# Antibody recognition of UPF0102 protein DMG59_12490

The target was UPF0102 protein DMG59_12490 from Acidobacteriota: MIGTIADWLRHARRRRTWSADLATGRRGEDLAHRFLRRRGFTIVARNYRLAAGDAEADLIAWDGEDLVFVEVKTRQSSEYGPPERAISDEKRAHLLRVAREYTRKTGTPWERIRFDIVSVVLTQPPELKLIRNALRLKSSYGR

Starting antibody Fv (heavy chain H: and light chain L:, each numbered sequentially; target residues carry no prefix): VH: QVQLVQSGAEVKKPGASVKVSCKAFGYTFTNFGIHWVRQAPGQGLEWVGWILPAFNRKNYAQKFQGRVTMTRDTSISTAYMELSRLRSDDTAVYYCARSETGYGRLTIWGQGTMVTVSS VL: DIQMTQSPSSVSASVGDRVTIACRASESDDEEVNWYQQRPGKAPQLLIYATSTRQSGVPSRFSGSGSGTDFTLTINSLQPEDFATYYCQQKYSGPYTFGGGTKLEIK

Predicted starting complex, target first:
């Protein structure tokens, strides 16, 4: 009882001291994590970033035979328009660098990797959608 | 050039085991998965399981759990499927196929191996 | 496991015809569908992946579409080499699941 109340109070205080964008992003990542686990993914890393701190993958997971680098795109239900379902060219470059380092360190063949988006809209209940192969692999696959 | 070549046809009695081989040519064997798919005469395709040669990781269809074993020898770029305690309804053509990441697609198929189980 | 139901189980058509083959998944979860062609006595060959993307070397008369639980393969201007059996395939929830097949026969 006391620990549960204290945890709730600490969470409420952290929310007040964080920016709205950071709180939204963390909420979206927590939701995406549970969503992917329900779909049979095995999460192996979260918020994995390069040593320079200039590139990050939100989630890294196994989906059966595929090693998947996941970008979580979160927006509030009050925002206008459909959720973003594409990865910008800049973020694409960052994810590729993260994937190169991760696969080198773990010995994972490059041919086994995949890049996905989880789209999160913070409605009640939240709406989540998995977009498999969100990076354009048509120009790079077969290599 | 890229191809999978399977071992020849087998005739077996009920209760026996069969081991089918699948040799890869023209690509780096350990970079891709190998699936096994069977087809009984006049019937559709049935997925048996997959192996990731690089990791020796495997996943079998529940129907075959406990009877199928998938292995590989990376030094000769060869995958194997062994099915034990054979029954007459295991009579089928067994295919190996190379999997591509991303969409669960099977792009390169072996020629198939007929396994006949009869008394 | 997701079940894939194909219809029709067979179809007769003439060269030049347009044929549509349907595949329905038992669950909708933003899954993609692959399509395979199998000629008699031959191994299957991939035609379409990710619902609508043609595999390299596949003629443009083959097209795929669909979303949710309902997917189709369309063959425009049927050619003699197109008489074969067609299978849809999905991998959601781990196991790979094939439809029962649609045999396309010349009238």
């Amino acid at each position: 009882m006391i620990g549960t109340i204290a945890d709730w109070l600490r969470h409420a205080r952290r929310r007040r001291t964080w920016s709205a964008d950071l709180a939204t992003g963390r909420r979206g990542e927590d939701l995406a994590h549970r969503f992917l686990r329900r779909r049979g993914f095995t999460i192996v890393a979260r918020n994995y970033r390069l040593a320079a701190g200039d590139a990050e993958a939100d989630l890294i997971a196994w989906d059966g035979e595929d090693l998947v680098f996941v970008e979580v795109k979160t927006r509030q239900s009050s925002e206008y328009g459909p959720p973003e379902r594409a990865i910008s060219d800049e973020k694409r470059a960052h994810l590729l660098r993260v994937a190169r380092e991760y696969t080198r360190k773990t010995g994972t063949p490059w041919e086994r990797i995949r890049f996905d988006i989880v789209s999160v809209v913070l409605t009640q209940p939240p709406e989540l959608k998995l977009i498999r192969n969100a990076l354009r692999l048509k120009s790079s696959y077969g290599r | 050039q890229v191809q999978l070549v399977q071992s020849g046809a087998e005739v077996k009695k009920p209760g026996a085991s069969v081991k089918v081989s699948c040799k890869a040519f023209g690509y780096t064997f350990t970079n891709f998965g190998i699936h096994w798919v069977r087809q009984a005469p006049g019937q559709g395709l049935e997925w048996v399981g997959w192996i990731l040669p690089a990791f020796n990781r495997k996943n079998y269809a529940q129907k075959f759990q406990g009877r199928v074993t998938m292995t590989r020898d990376t030094s000769i770029s060869t995958a194997y499927m062994e099915l034990s305690r054979l029954r007459s309804d295991d009579t089928a053509v067994y295919y190996c196929a190379r999997s591509e990441t991303g969409y669960g697609r099977l792009t390169i198929w072996g020629q198939g191996t007929m396994v006949t189980v009869s008394s | 496991d997701i079940q894939m139901t194909q219809s029709p189980s067979s179809v007769s058509a003439s060269v030049g015809d347009r044929v549509t083959i349907a595949c329905r998944a038992s669950e909708s979860d933003d899954e993609e569908v692959n399509w395979y062609q199998q000629r008699p006595g031959k191994a299957p060959q991939l035609l379409i992946y990710a619902t609508s993307t043609r595999q390299s070397g596949v003629p443009s008369r083959f097209s795929g579409s669909g979303s949710g639980t309902d997917f189709t393969l369309t063959i425009n201007s049927l050619q003699p080499e197109d008489f074969a059996t067609y299978y849809c395939q999905q991998k959601y929830s781990g196991p790979y699941t094939f439809g029962g097949g649609t045999k396309l026969e010349i009238k």

All structures and binding outcomes here were predicted from modeled interfaces, and none was measured.

## 1. H:L52→K/H:F55→N

In CDR-H2 of the starting design, the first reference, H:L52 lay against E65 and H:F55 against W62, T108 and P109. The double mutant was predicted to bind far more weakly and could not be placed reliably. Exchanging two hydrophobic side chains for polar ones probably undid this packing, although their effects were not separated.

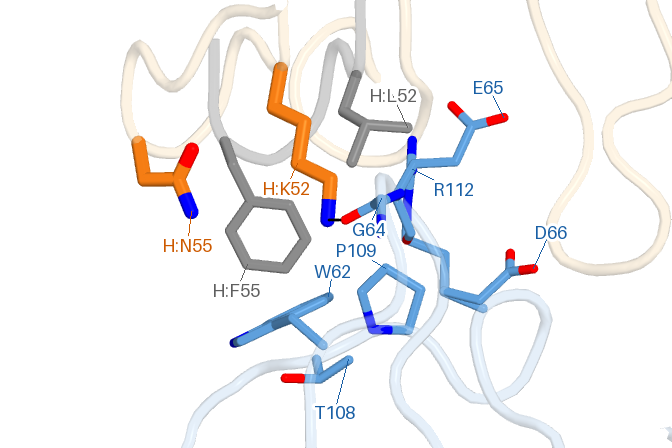
H:L52→K/H:F55→N near W62, E65, T108 and P109, with old side chains gray, new ones orange and target residues blue. These views use one predicted model apiece and draw its polar contacts as dashes; the description keeps to bonds found in a majority of the models.

## 2. L:D29→T

L:D29 in CDR-L1 formed a salt bridge with R39. Threonine was predicted to diminish binding sharply, and no dependable complex emerged. A neutral side chain presumably could not replace the carboxylate beside this arginine.

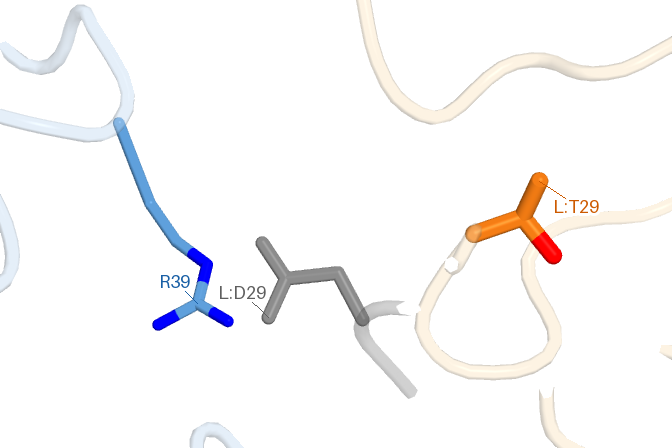
L:D29→T beside R39, overlaid on the reference pose.

## 3. H:R57→K

H:R57 in CDR-H2 donated a hydrogen bond to the backbone of G64. The lysine mutant was predicted to bind more tightly and became the reference. H:K57 only grazed W62 and G64, while the backbone of H:S99 gained a hydrogen bond to R112. The benefit may therefore have come from a small resettling of the interface.

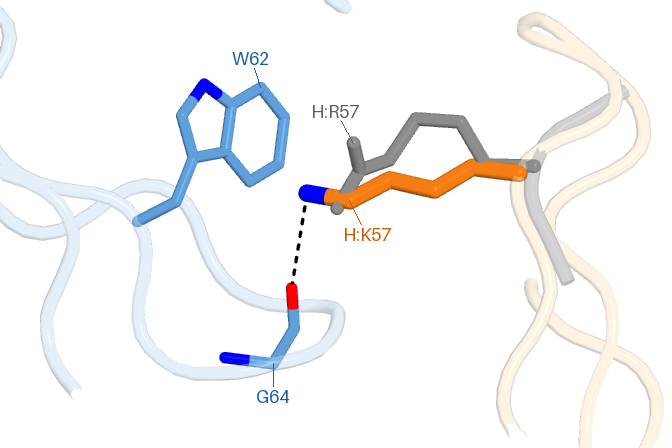
H:R57→K beside W62 and G64.

## 4. L:D29→L

L:D29 now held R39 through both a salt bridge and a hydrogen bond from its own backbone. Leucine was predicted to diminish binding. It made no lasting target contact, the salt bridge to R132 passed from L:E31 to L:E32, and L:Y96 lost its hydrogen bond to E65. A hydrophobic residue seemed poorly suited to this basic patch.

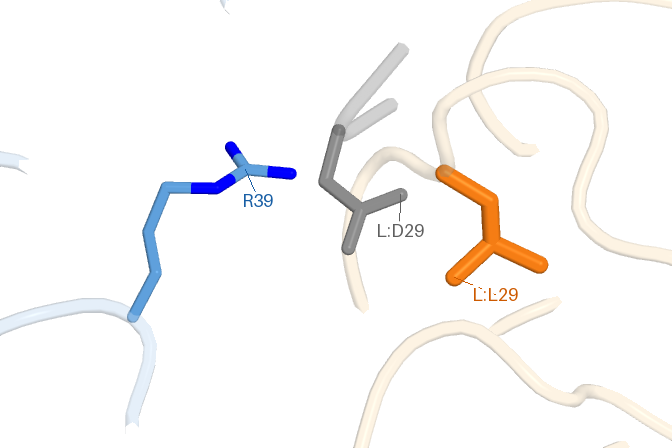
L:D29→L beside R39.

## 5. L:S93→K

L:S93 in CDR-L3 made only glancing contact with R39. Lysine was predicted to leave binding essentially unchanged, so the reference stood. The new side chain was equally peripheral, which probably explained why its charge was tolerated. Elsewhere, H:T101 exchanged its hydrogen bond to D66 for one to the E111 backbone.

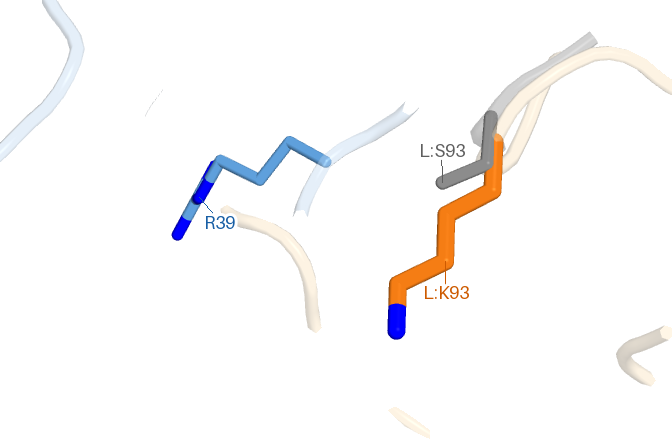
L:S93→K beside R39.

## 6. H:S99→E/L:Q55→T

H:S99 in CDR-H3 hydrogen-bonded to E65 and, through its backbone, to R112, whereas L:Q55 in CDR-L2 had no stable target contact. Together the mutations were predicted to diminish binding greatly, leaving the pose uncertain. A longer, acidic side chain beside E65 was the likelier cause, though it was not tested alone.

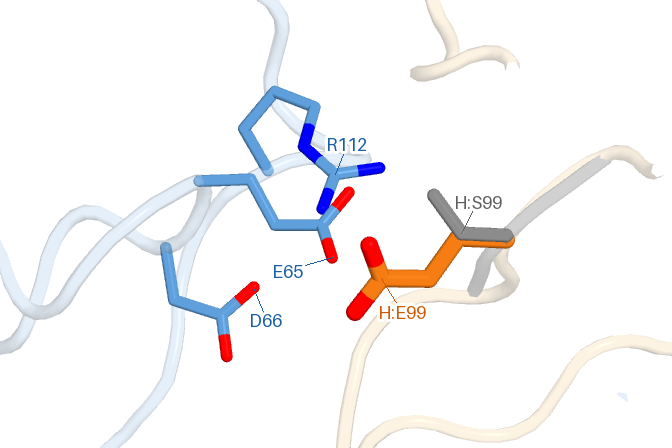
H:S99→E near E65, D66 and R112, overlaid on the reference pose.

## 7. H:F32→K/H:G33→D

In CDR-H1, H:F32 rested on E111 and Y141, and H:G33 brushed E65 and R112. This mutant was predicted to bind much more weakly. Its contacts could not be assigned with confidence, but lost aromatic packing, a new carboxylate next to E65, or both could have been responsible.

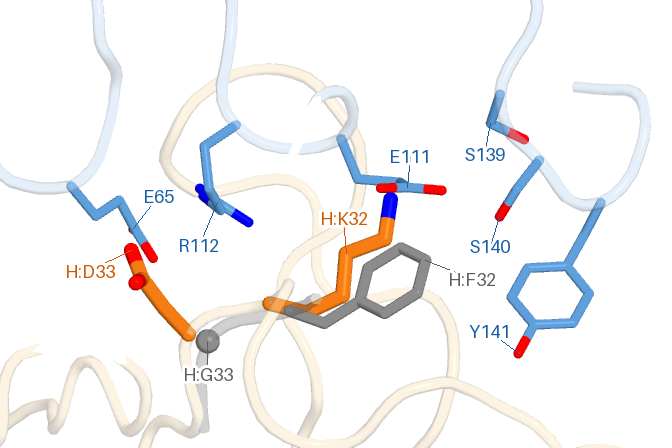
H:F32→K/H:G33→D near E65, E111, R112 and Y141, overlaid on the reference pose.

## 8. H:Y103→K/L:T53→Q

H:Y103 in CDR-H3 lay against N133 and hydrogen-bonded to R136, while L:T53 in CDR-L2 had no regular partner on the target. The pair was predicted to diminish binding severely and gave no reliable pose. Lysine may have sacrificed the ring's packing while bringing positive charge near target arginines, but a light-chain contribution could not be excluded.

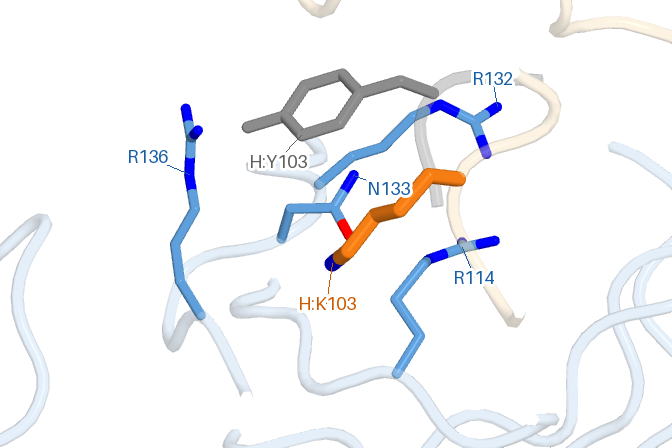
H:Y103→K near R114, R132, N133 and R136, overlaid on the reference pose.

## 9. H:L52→F

H:L52 was nestled among W62, E65 and R112. With phenylalanine there, the antibody was predicted to bind far more weakly. The ring touched P109 and R112 but left W62 and E65, and H:T101 traded its hydrogen bonds to D66 and the R112 backbone for one to the E111 backbone. Hydrophobicity alone was apparently insufficient: the bulkier ring seemed to disturb the seating of CDR-H3.

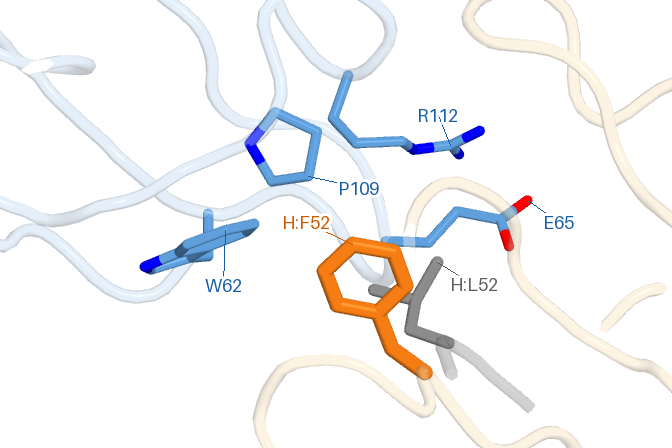
H:L52→F among W62, E65, P109 and R112.

## 10. H:T101→P/L:T53→S

H:T101 in CDR-H3 contacted E111 and R112 and hydrogen-bonded to D66 and the R112 backbone; L:T53 made no persistent contact. These mutations were predicted to diminish binding. Proline retained only the E111 contact, L:S53 remained unengaged, and H:S99 lost its backbone bond to R112. Proline has neither a hydroxyl nor an amide hydrogen to donate, which plausibly accounted for much of the loss.

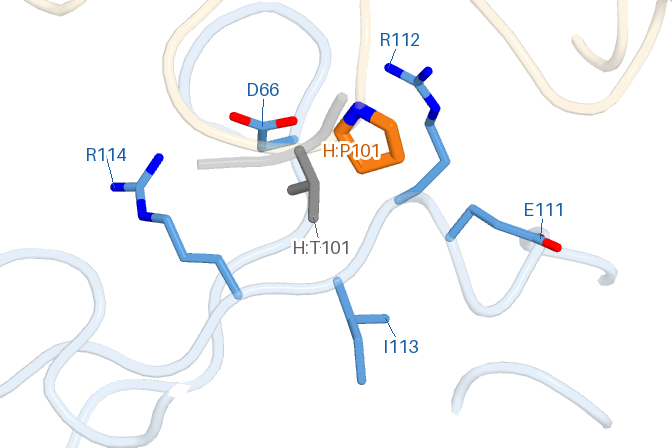
H:T101→P near D66, E111 and R112.

## 11. H:Y27→F/H:G33→S

Both CDR-H1 residues had only marginal contacts, H:Y27 with Y141 and H:G33 with E65 and R112. The combination was predicted to boost binding and was carried forward as the reference. H:S33 pressed against E65 and hydrogen-bonded to it, while H:L52 lost its contact with that glutamate and H:F27 had no lasting partner. A small donor probably suited E65 better than the aspartate of mutant 7, although neither of the new mutations was tested alone.

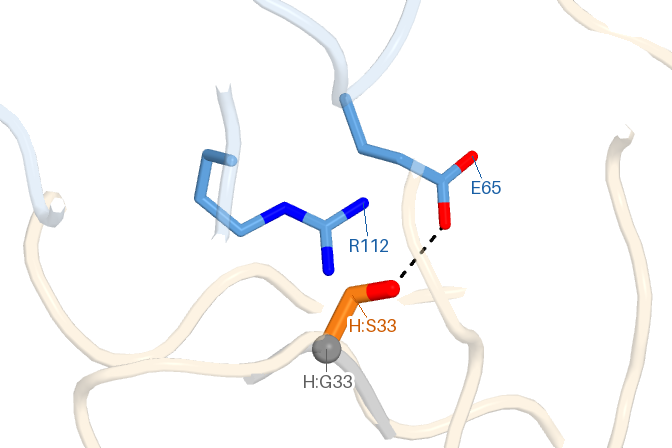
H:G33→S beside E65 and R112.

## 12. L:D29→T/L:S93→K

In the new reference, the backbone of L:D29 hydrogen-bonded to R39, while L:S93 touched G40 and hydrogen-bonded to D63. The mutant was predicted to bind more weakly. Neither new residue held a contact, and the L:E31 salt bridge to R132 disappeared, as did the L:K91 bond to the D63 backbone. Mutants 2 and 4 pointed to loss of the aspartate as the likely cause, though the contacts did not explain why the penalty was milder than in mutant 2.

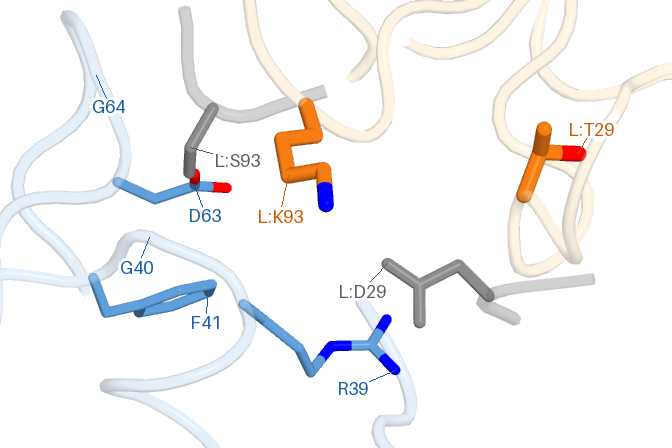
L:D29→T/L:S93→K near R39, G40 and D63.

## 13. H:E100→R

H:E100 in CDR-H3 scarcely reached R112. Reversing its charge was predicted to diminish binding drastically, and no trustworthy pose remained. So faint a contact did not explain the size of the effect; repulsion from R112 or an altered loop shape might have.

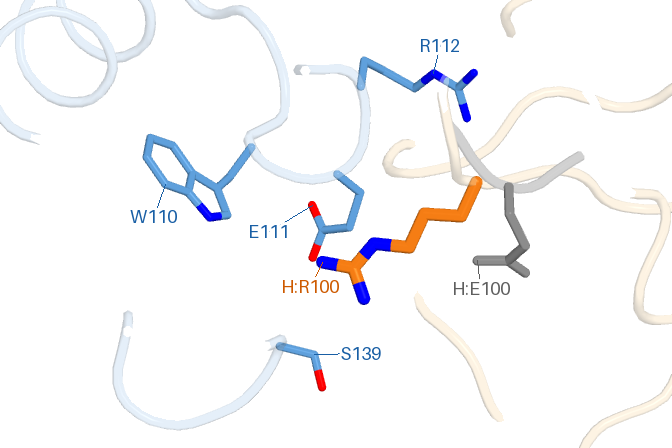
H:E100→R near W110, E111 and R112, overlaid on the reference pose.

## 14. H:F32→L/H:G102→I

H:F32 leaned on E111, and the backbone of H:G102 in CDR-H3 hydrogen-bonded to D66 and N133. The resulting antibody was predicted to bind far more weakly, without a well-defined pose. A branched side chain in place of glycine may have kept the backbone from its partners, and removal of the aromatic ring may have added to the cost.

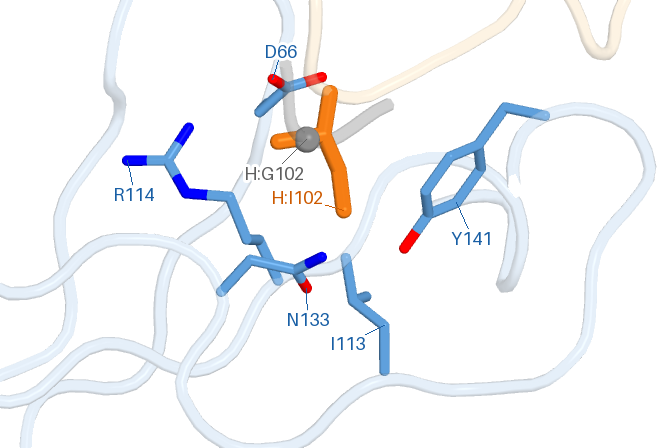
H:G102→I near D66, R114 and N133.

## 15. H:T101→I

H:T101 still contacted E111 and R112, with hydrogen bonds to D66 and the R112 backbone. Isoleucine was predicted to diminish binding greatly, and the complex could not be modeled with confidence. Isoleucine keeps threonine's branching but replaces its hydroxyl with an ethyl group. Like mutant 10, this suggested a need for a compact hydrogen-bond donor beside D66.

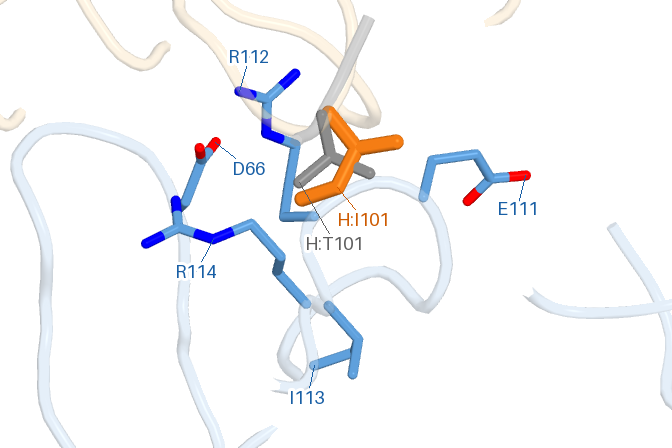
H:T101→I near D66, E111 and R112.

## 16. H:A54→V/L:S93→K

H:A54 in CDR-H2 sat against P109, while L:S93 touched G40 and hydrogen-bonded to D63. This mutant was predicted to bind more tightly and became the reference. H:V54 kept the P109 contact and L:K93 lay along R39, although H:F55 left P109 and H:S99 lost its backbone bond to R112. Valine may have covered the proline ring more fully. L:S93→K alone had been neutral, but in a different background, so the gain could not be assigned to either mutation.

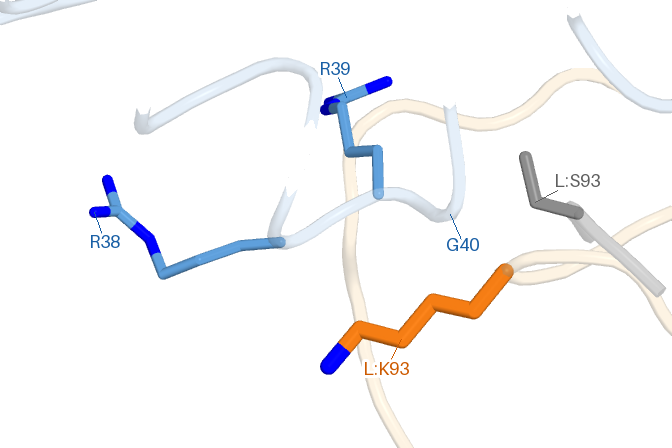
L:S93→K near R38, R39 and G40, with the earlier binder overlaid on the mutant's pose.

## 17. H:S99→D

H:S99 by now only skimmed E65 and R112. Aspartate was predicted to diminish binding steeply, and the mutant had no reliable placement. Together with the glutamate of mutant 6, this suggested that a carboxylate so near E65 was repelled, even where serine itself made little contact.

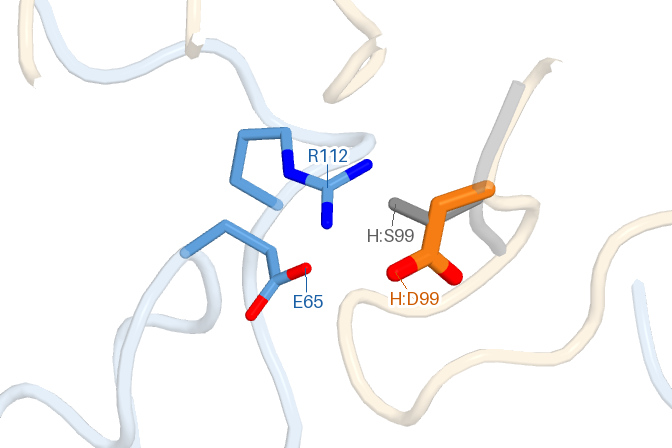
H:S99→D beside E65 and R112, overlaid on the reference pose.

## The resulting design

Mutant 16 was the best overall. It carried H:Y27→F/H:G33→S/H:A54→V/H:R57→K/L:S93→K and was predicted to bind far more tightly than the starting antibody, with moderate confidence in the modeled interface.

Its sequence was: VH: QVQLVQSGAEVKKPGASVKVSCKAFGFTFTNFSIHWVRQAPGQGLEWVGWILPVFNKKNYAQKFQGRVTMTRDTSISTAYMELSRLRSDDTAVYYCARSETGYGRLTIWGQGTMVTVSS VL: DIQMTQSPSSVSASVGDRVTIACRASESDDEEVNWYQQRPGKAPQLLIYATSTRQSGVPSRFSGSGSGTDFTLTINSLQPEDFATYYCQQKYKGPYTFGGGTKLEIK

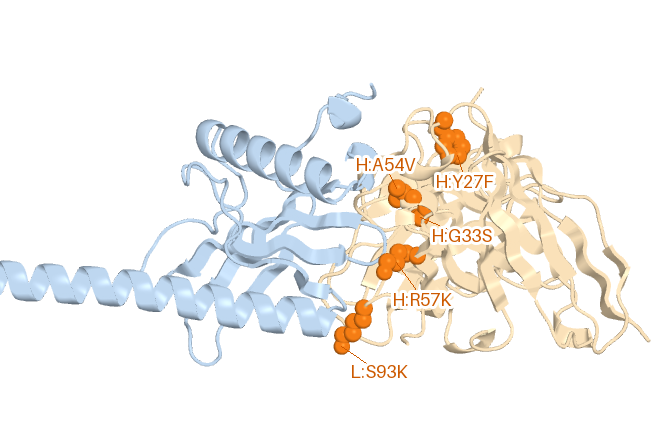
The final complex, with the target pale blue, the binder pale orange and side chains that differ from the start shown as orange spheres.

## What the target favored

The predictions favored compact hydrogen-bond donors facing the acidic pair E65 and D66. H:S33, alongside H:H35 and L:Y96, bonded to E65, while H:T101 and the backbone of H:G102 engaged D66. L:K91 supplied a countercharge to D63 and E65.

Around this polar center, they favored closely fitted nonpolar surfaces: H:L52 against W62 and R112, a small aliphatic residue such as H:V54 on P109, and the rings of H:F32, H:W50, H:F55 and H:Y103 on E111, G64, W62 and N133, respectively. The basic residues R39 and R132 were matched by the acids L:D29 and L:E31, and H:K57 was preferred to arginine.

The predictions argued against replacing L:D29 with a neutral residue, reversing the charge of H:E100, enlarging H:L52 to a ring, making H:T101 hydrophobic, or putting an acid in place of H:S99. Less directly, the double mutants also warned against an acid at H:33, bulk at H:102, and polar replacements for the residues that packed around the center.